Engineer: The target is a helix-turn-helix domain-containing protein from Oscillospiraceae.

Target sequence: MNVNMLKGKIKENDMTQEDVANKIGLSLSRFNAKLNETGGAEFSLGEVRSMKKLFKLQPEQVDQIFFT

Starting nanobody, numbered sequentially along the chain: QVQLQESGGGTVQPGGSLKLSCSAAPEPGLTVNRMGWFRQAPGQEREFVAGIIPLLDVMYYADSVKGRFTISRDNAMNAVYLQMNSVKAEDTAVYYCAAGTRVRGIRSPESYSYWGQGTQVTVSS

The predicted pose of the binder on its target:
């Protein structure tokens, strides 16, 4: 996962990590664990779908952030 | 396991159109998270053509087919299609449907676990 691109999208949308966590149904603690890949934590496809909608990501941005 | 069945291959003139279909029959409890089309001409490596992640509603295309080919799926998510328009001689290949449970590396044939037997597309004047 490209963490810096994801953090950039959060800031670009005038949101905090807590704002995004709440919008996609995670606690801040769970969101940060997935963002930092702590213990191999990863975002689910449902959480990626929610962030795609929230940030209005294009298909290439989804691939660049989450799947490369 | 996932059974994949391709159809719609054949001979088409340059500038013509052809529609390929692929049906997937996964075993109970197995979720197919993506499907894709690959192609292989003689003496070439299998190359990515198009892919779809249905849950995300995202589609990806090789640069060589952008604007000419369209990947789509039915509402039941058990079939995908490849609409091939404005075909060229270089589109001549065996076309393979592929399916995977993991979404990482959608353009890489190595990331797909299940493959059809292939269908021949021949672009000939």
């Amino acid at each position: 996962m490209n963490v810096n691109m994801l953090k950039g999208k959060i800031k670009e949308n005038d949101m905090t990590q807590e704002d995004v966590a709440n919008k996609i149904g995670l606690s801040l603690s769970r969101f940060n664990a997935k963002l930092n890949e702590t213990g191999g934590a990863e975002f689910s496809l449902g959480e990626v779908r929610s962030m795609k909608k929230l940030f209005k990501l294009q298909p290439e941005q989804v691939d660049q952030i989450f799947f490369t | 396991q996932v059974q994949l069945q391709e159809s719609g291959g054949g001979t088409v003139q340059p500038g013509g159109s052809l529609k390929l279909s692929c049906s997937a029959a996964p075993e109970p409890g197995l979720t197919v998270n993506r499907m894709g089309w690959f192609r292989q001409a003689p003496g070439q490596e299998r190359e990515f053509v198009a892919g779809i992640i249905p849950l995300l509603d995202v589609m990806y295309y090789a640069d060589s087919v952008k604007g000419r080919f369209t990947i789509s799926r039915d509402n039941a998510m058990n079939a995908v299609y490849l609409q091939m328009n404005s075909v060229k001689a270089e589109d001549t290949a065996v076309y393979y449907c592929a399916a995977g449970t993991r979404v990482r590396g959608i353009r890489s044939p190595e990331s797909y676990s299940y493959w059809g037997q292939g269908t021949q597309v021949t672009v000939s004047s």

Analyst: All structures and outcomes here are model predictions, not experimental results.

Engineer: Is G105R+S108R a gain-of-affinity change?

Analyst: Yes, predicted affinity improves, making this the baseline. In CDR3, Gly105 only grazes target Phe67, whereas Arg105 forms a backbone-to-backbone hydrogen bond with it. Arg108 makes no lasting contact. Binder Arg102 gains a salt bridge to target Glu42, while Arg104 loses its packing on Phe67. The new polar links plausibly outweigh that loss.

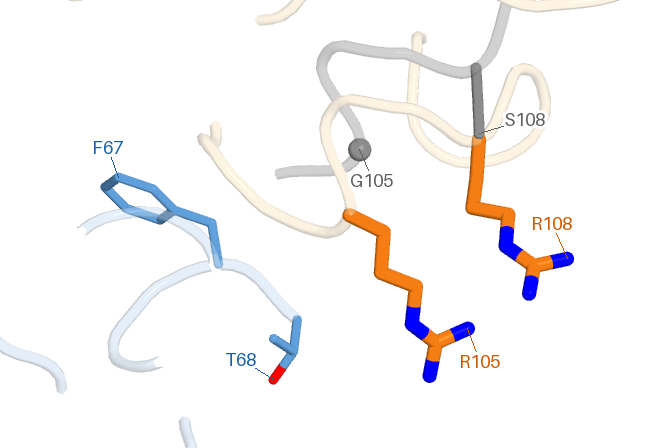
G105R+S108R with target Phe67 and Thr68; old side chains are gray, new ones orange and target residues blue. Dashes in these pictures mark polar contacts in a single prediction; the text follows the consensus of the predictions, so the two can differ.

Engineer: Is L56G+V103F an upgrade over the baseline?

Analyst: No, it's a large predicted downgrade, with no reliable pose. CDR2's Leu56 nestles against target Leu45, Val48, Arg49 and Phe67, and CDR3's Val103 against Leu45 and Phe67. Glycine probably leaves a hollow on this hydrophobic patch, and phenylalanine may crowd it.

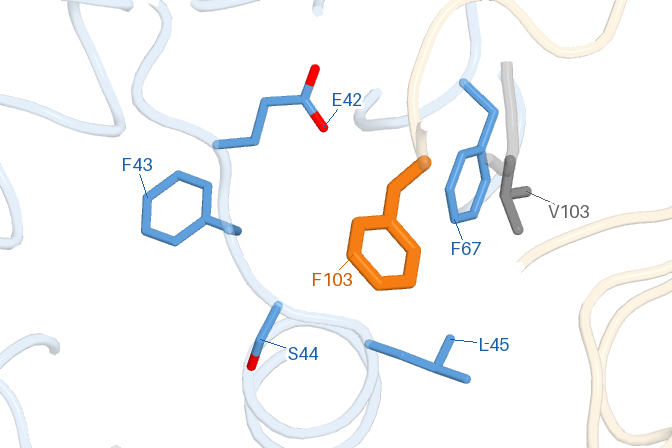
V103F with target Glu42, Leu45 and Phe67.

Engineer: Is L55I+T101E tolerated without loss of affinity?

Analyst: Yes, and predicted affinity even improves, so both changes carry forward. In CDR2, Ile55 keeps leucine's contact with target Leu45 and adds Arg49, perhaps through its different branching. CDR3 position 101 has no steady contact either way, and binder Tyr60 stops packing on target Glu60.

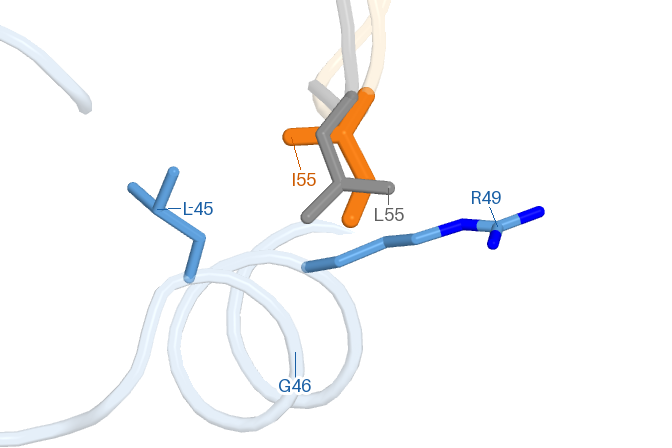
L55I with target Leu45, Gly46 and Arg49.

Engineer: Does N33K+V58I+Y60P give better affinity than the baseline?

Analyst: No, much poorer predicted affinity. CDR1 position 33 still meets target Leu45, but the pose shifts. In CDR2, Ile58 keeps target Pro59 and trades Lys52 for Val62 and Phe67. Pro60 retains Asp63 but loses tyrosine's packing on Pro59 and hydrogen bond to its backbone. Binder Arg105's backbone bond also goes, and new contacts elsewhere apparently don't compensate.

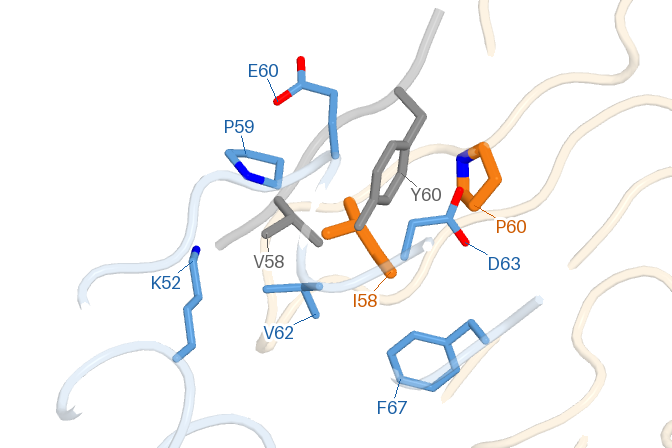
V58I+Y60P with target Lys52, Pro59, Val62, Asp63 and Phe67.

Engineer: Is L56N+R102Y a gain-of-affinity change?

Analyst: No, predicted affinity falls sharply, and no convincing pose emerges. Asparagine puts a polar amide where Leu56 covers the target's hydrophobic patch, and tyrosine cannot reproduce Arg102's salt bridge to target Glu42. Either could be responsible.

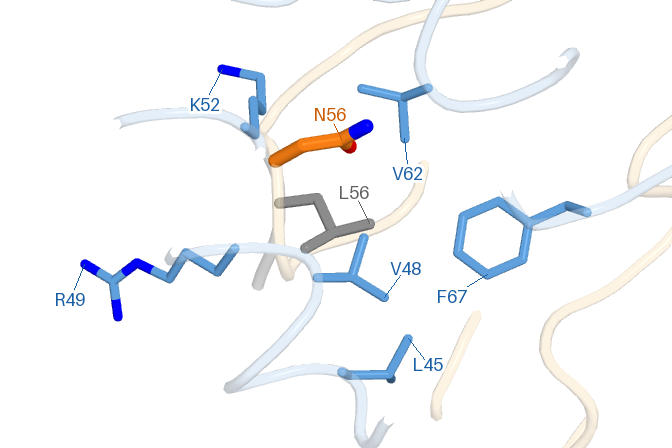
L56N, overlaid on the earlier pose, with target Leu45, Val48, Arg49 and Phe67.

Engineer: Is D57P+V58S+R105K an upgrade?

Analyst: No, it's a steep predicted downgrade. Lys105 preserves the backbone bond to target Phe67. But Pro57 loses aspartate's faint touch on target Lys52, and Ser58 loses valine's packing on Lys52 and Pro59. Binder Ile55 and Leu56 both leave Leu45, and Leu56 also leaves Val48. Despite gains elsewhere, CDR2's grip seems to loosen.

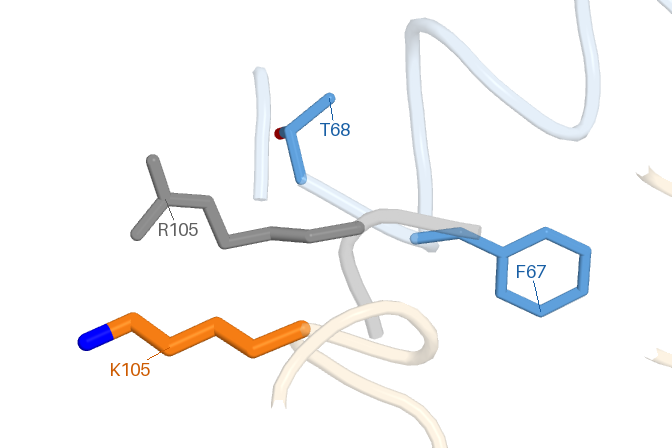
R105K with target Phe67 and Thr68.

Engineer: Is I55L+G100A+S113D tolerated without loss of affinity?

Analyst: No, the model expects affinity to drop. Returning to Leu55 keeps target Leu45 but gives up Arg49, while CDR3 positions 100 and 113 make no steady contact before or after. That fits a preference for isoleucine at 55, without isolating it.

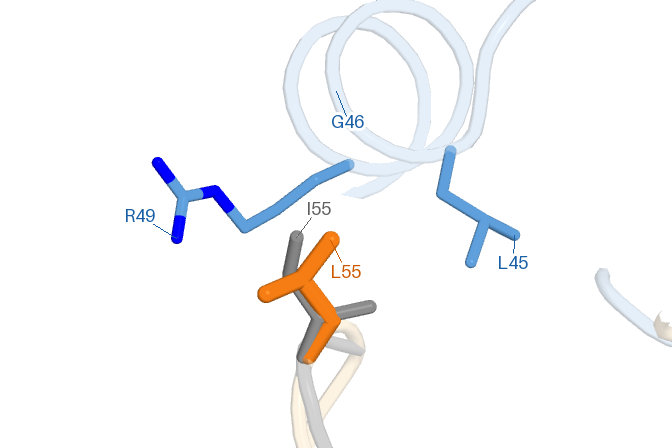
I55L with target Leu45, Gly46 and Arg49.

Engineer: Does N33F+Y60E+R105H give better affinity?

Analyst: No, far poorer predicted affinity, and the placement is uncertain. The changes replace residues that contact target Leu45, Pro59, Asp63 and Phe67. One suspect is the binder's new Glu60, which swaps a packing ring for negative charge near the target's acidic Glu60 and Asp63.

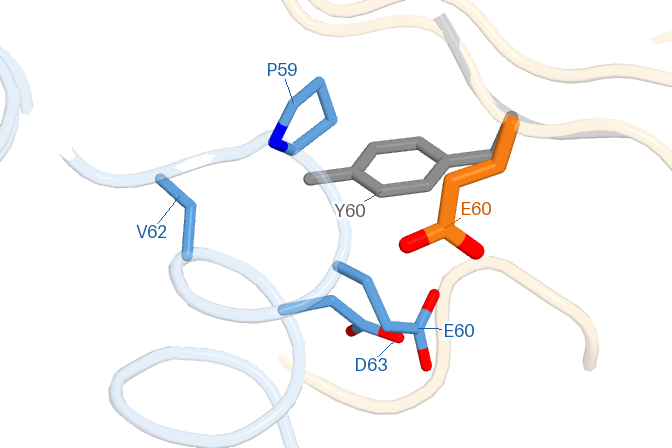
Y60E, overlaid on the earlier pose, with target Pro59, Glu60 and Asp63.

Engineer: Is Y60R+R102T+R107K a gain-of-affinity change?

Analyst: No, predicted affinity drops heavily, with no trustworthy pose. Arg60 removes the ring lying on target Pro59, and Thr102 cannot form the salt bridge to Glu42. Lys107 keeps its charge but may not match arginine's pairing with target Glu60. Their effects can't be separated.

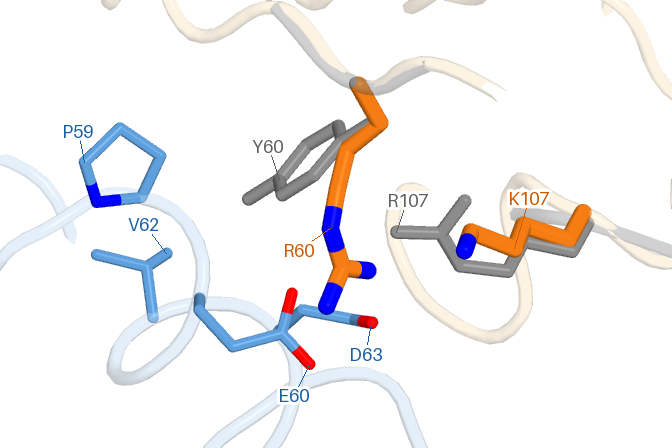
Y60R+R107K, overlaid on the earlier pose, with target Pro59, Glu60 and Asp63.

Engineer: Is G100S+R104I+R105Y an upgrade?

Analyst: Yes, it's a predicted upgrade and becomes the baseline. Ile104 packs on target Phe67, which arginine only brushed. Tyr105 keeps the backbone bond and adds packing on target Thr68, and binder Ile106 now reaches Phe67 too. Ser100, like glycine, makes no stable contact. Fuller nonpolar cover around Phe67 is the likely benefit.

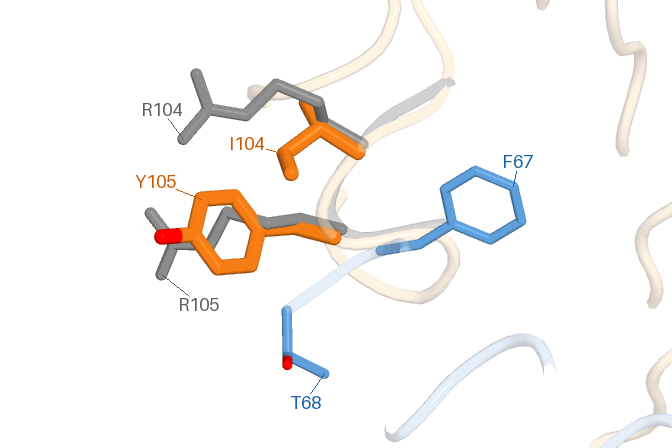
R104I+R105Y with target Phe67 and Thr68.

Engineer: Is V58T+I104L tolerated without loss of affinity?

Analyst: No, much predicted affinity is lost. Leu104 leaves target Phe67 for Met1, Glu37, Glu42 and Phe66. Thr58 loses Lys52 and Pro59, and binder Tyr60 loses its hydrogen bond. As with the earlier Ser58 candidate, Leu56 comes off target Leu45 and Val48, suggesting that a hydroxyl at 58 unsettles CDR2.

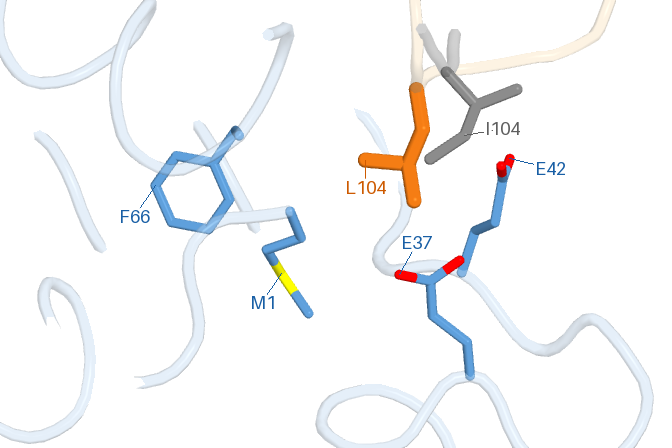
I104L, with the old binder overlaid on the new pose, beside target Met1, Glu37, Glu42 and Phe66.

Engineer: Does M59T+I104D give better affinity?

Analyst: No, much poorer predicted affinity. CDR2's Thr59 skims target Pro59 as methionine does. Asp104 still touches Phe67, but binder Ile106 loses both Asp63 and Phe67. A carboxylate probably suits that aromatic surface poorly and disturbs the loop.

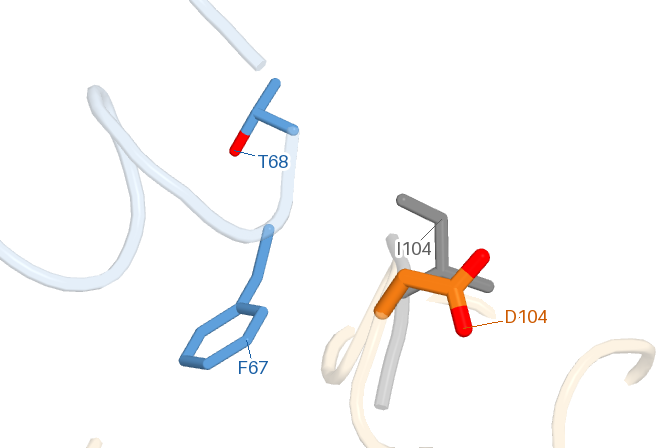
I104D with target Phe67 and Thr68.

Engineer: Is I104E+I106F a gain-of-affinity change?

Analyst: No, predicted affinity plunges, with no dependable pose. Both isoleucines rest on target Phe67, and Ile106 also on Asp63. Glutamate brings charge to that nonpolar contact, while phenylalanine may be too bulky.

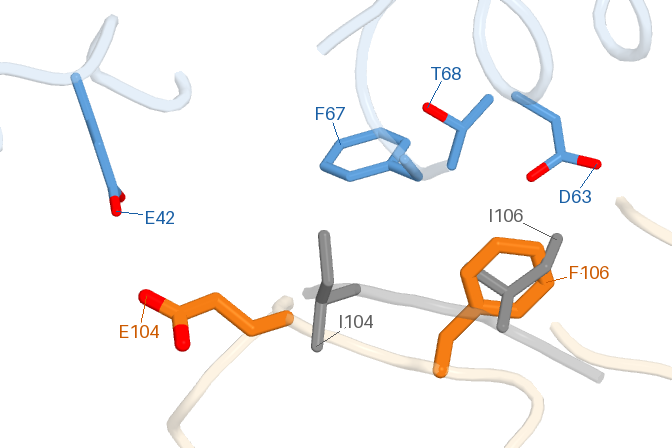
I104E+I106F with target Glu42, Asp63, Phe67 and Thr68.

Engineer: Is D57L+I104V+I106T an upgrade?

Analyst: No, it's a major predicted downgrade, and the pose is unresolved. Valine and threonine keep isoleucine's branching but offer target Phe67 less nonpolar surface. Leu57 also removes a negative charge near target Lys52, so the cause is open.

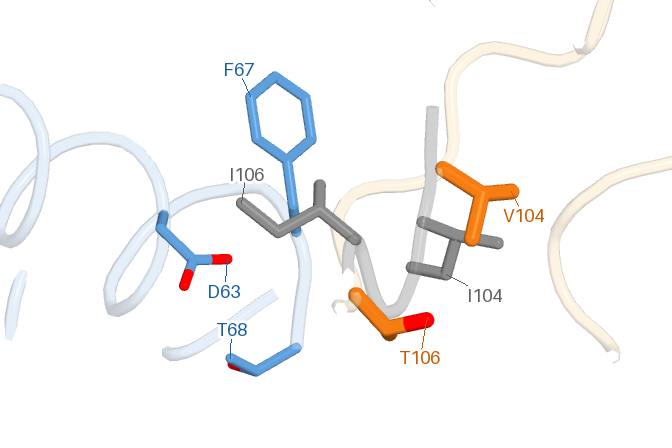
I104V+I106T, overlaid on the earlier pose, with target Asp63, Phe67 and Thr68.

Engineer: Is I55V+Y60I tolerated without loss of affinity?

Analyst: No, the predicted loss is large. Val55 still meets target Leu45. Ile60 keeps packing on Pro59 but loses Asp63 and, having no hydroxyl, tyrosine's hydrogen bond. Binder Ile104 also leaves Phe67, and Ile106 leaves Asp63. A new salt bridge from binder Lys66 to target Glu60 apparently can't compensate.

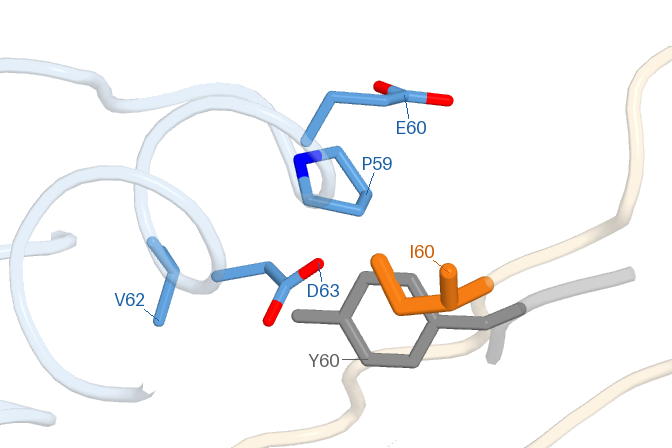
Y60I with target Pro59, Glu60, Val62 and Asp63.

Engineer: Does I55F+I106V give better affinity?

Analyst: No, far poorer predicted affinity. Phe55 touches target Leu45, Gly46 and Arg49, where this baseline's Ile55 touches only Leu45. But the shorter Val106 keeps only Asp63, losing Phe67, and binder Ile104 slips off Phe67 too. Extra contact at 55 seemingly can't replace that cover.

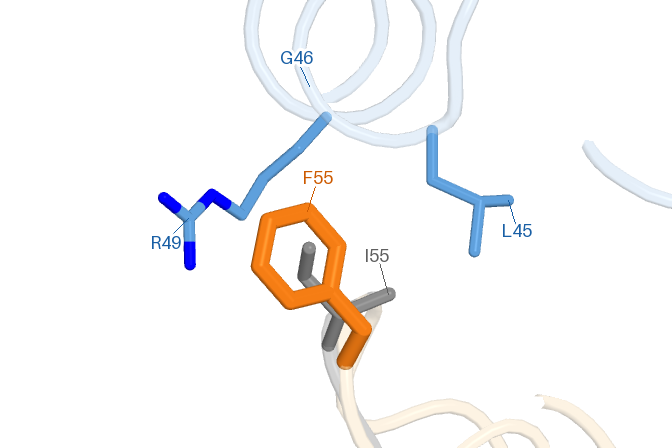
I55F with target Leu45, Gly46 and Arg49.

Engineer: Which design comes out best?

Analyst: The one carrying L55I+G100S+T101E+R104I+G105Y+S108R. It has a confidently modelled interface and is predicted to bind far better than the start.

Final sequence: QVQLQESGGGTVQPGGSLKLSCSAAPEPGLTVNRMGWFRQAPGQEREFVAGIIPILDVMYYADSVKGRFTISRDNAMNAVYLQMNSVKAEDTAVYYCAASERVIYIRRPESYSYWGQGTQVTVSS

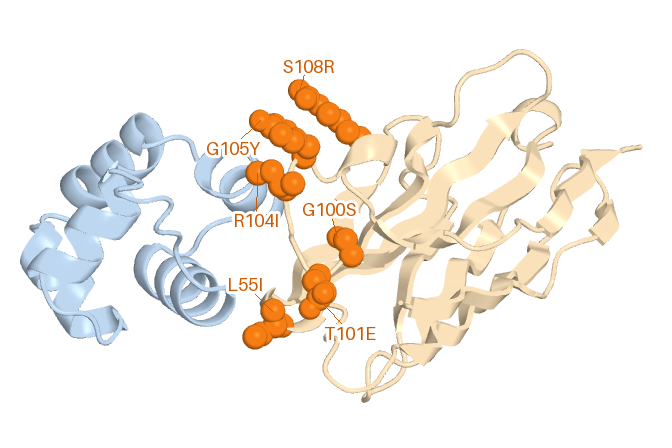
The final complex, with the target pale blue, the binder pale orange and side chains that differ from the start as orange spheres.

Engineer: What does this target want from a binder?

Analyst: The predictions favor aliphatic cover over target Leu45, Val48 and Phe67, supplied by binder Ile53, Ile55, Leu56, Val103, Ile104 and Ile106, with Val58 against target Lys52 and Pro59. Binder Tyr60 offers a ring and a hydrogen bond to Pro59, while Tyr105 pairs with Phe67's backbone and packs on Thr68. Binder Arg102 and Arg107 supply positive charge for target Glu42 and Glu60.

They disfavor small or polar residues at binder positions 56 and 58, acids at 104, resizing Ile106 and replacing Tyr60. Every candidate combines changes, so these preferences are inferences, but even conservative swaps around target Phe67 look risky.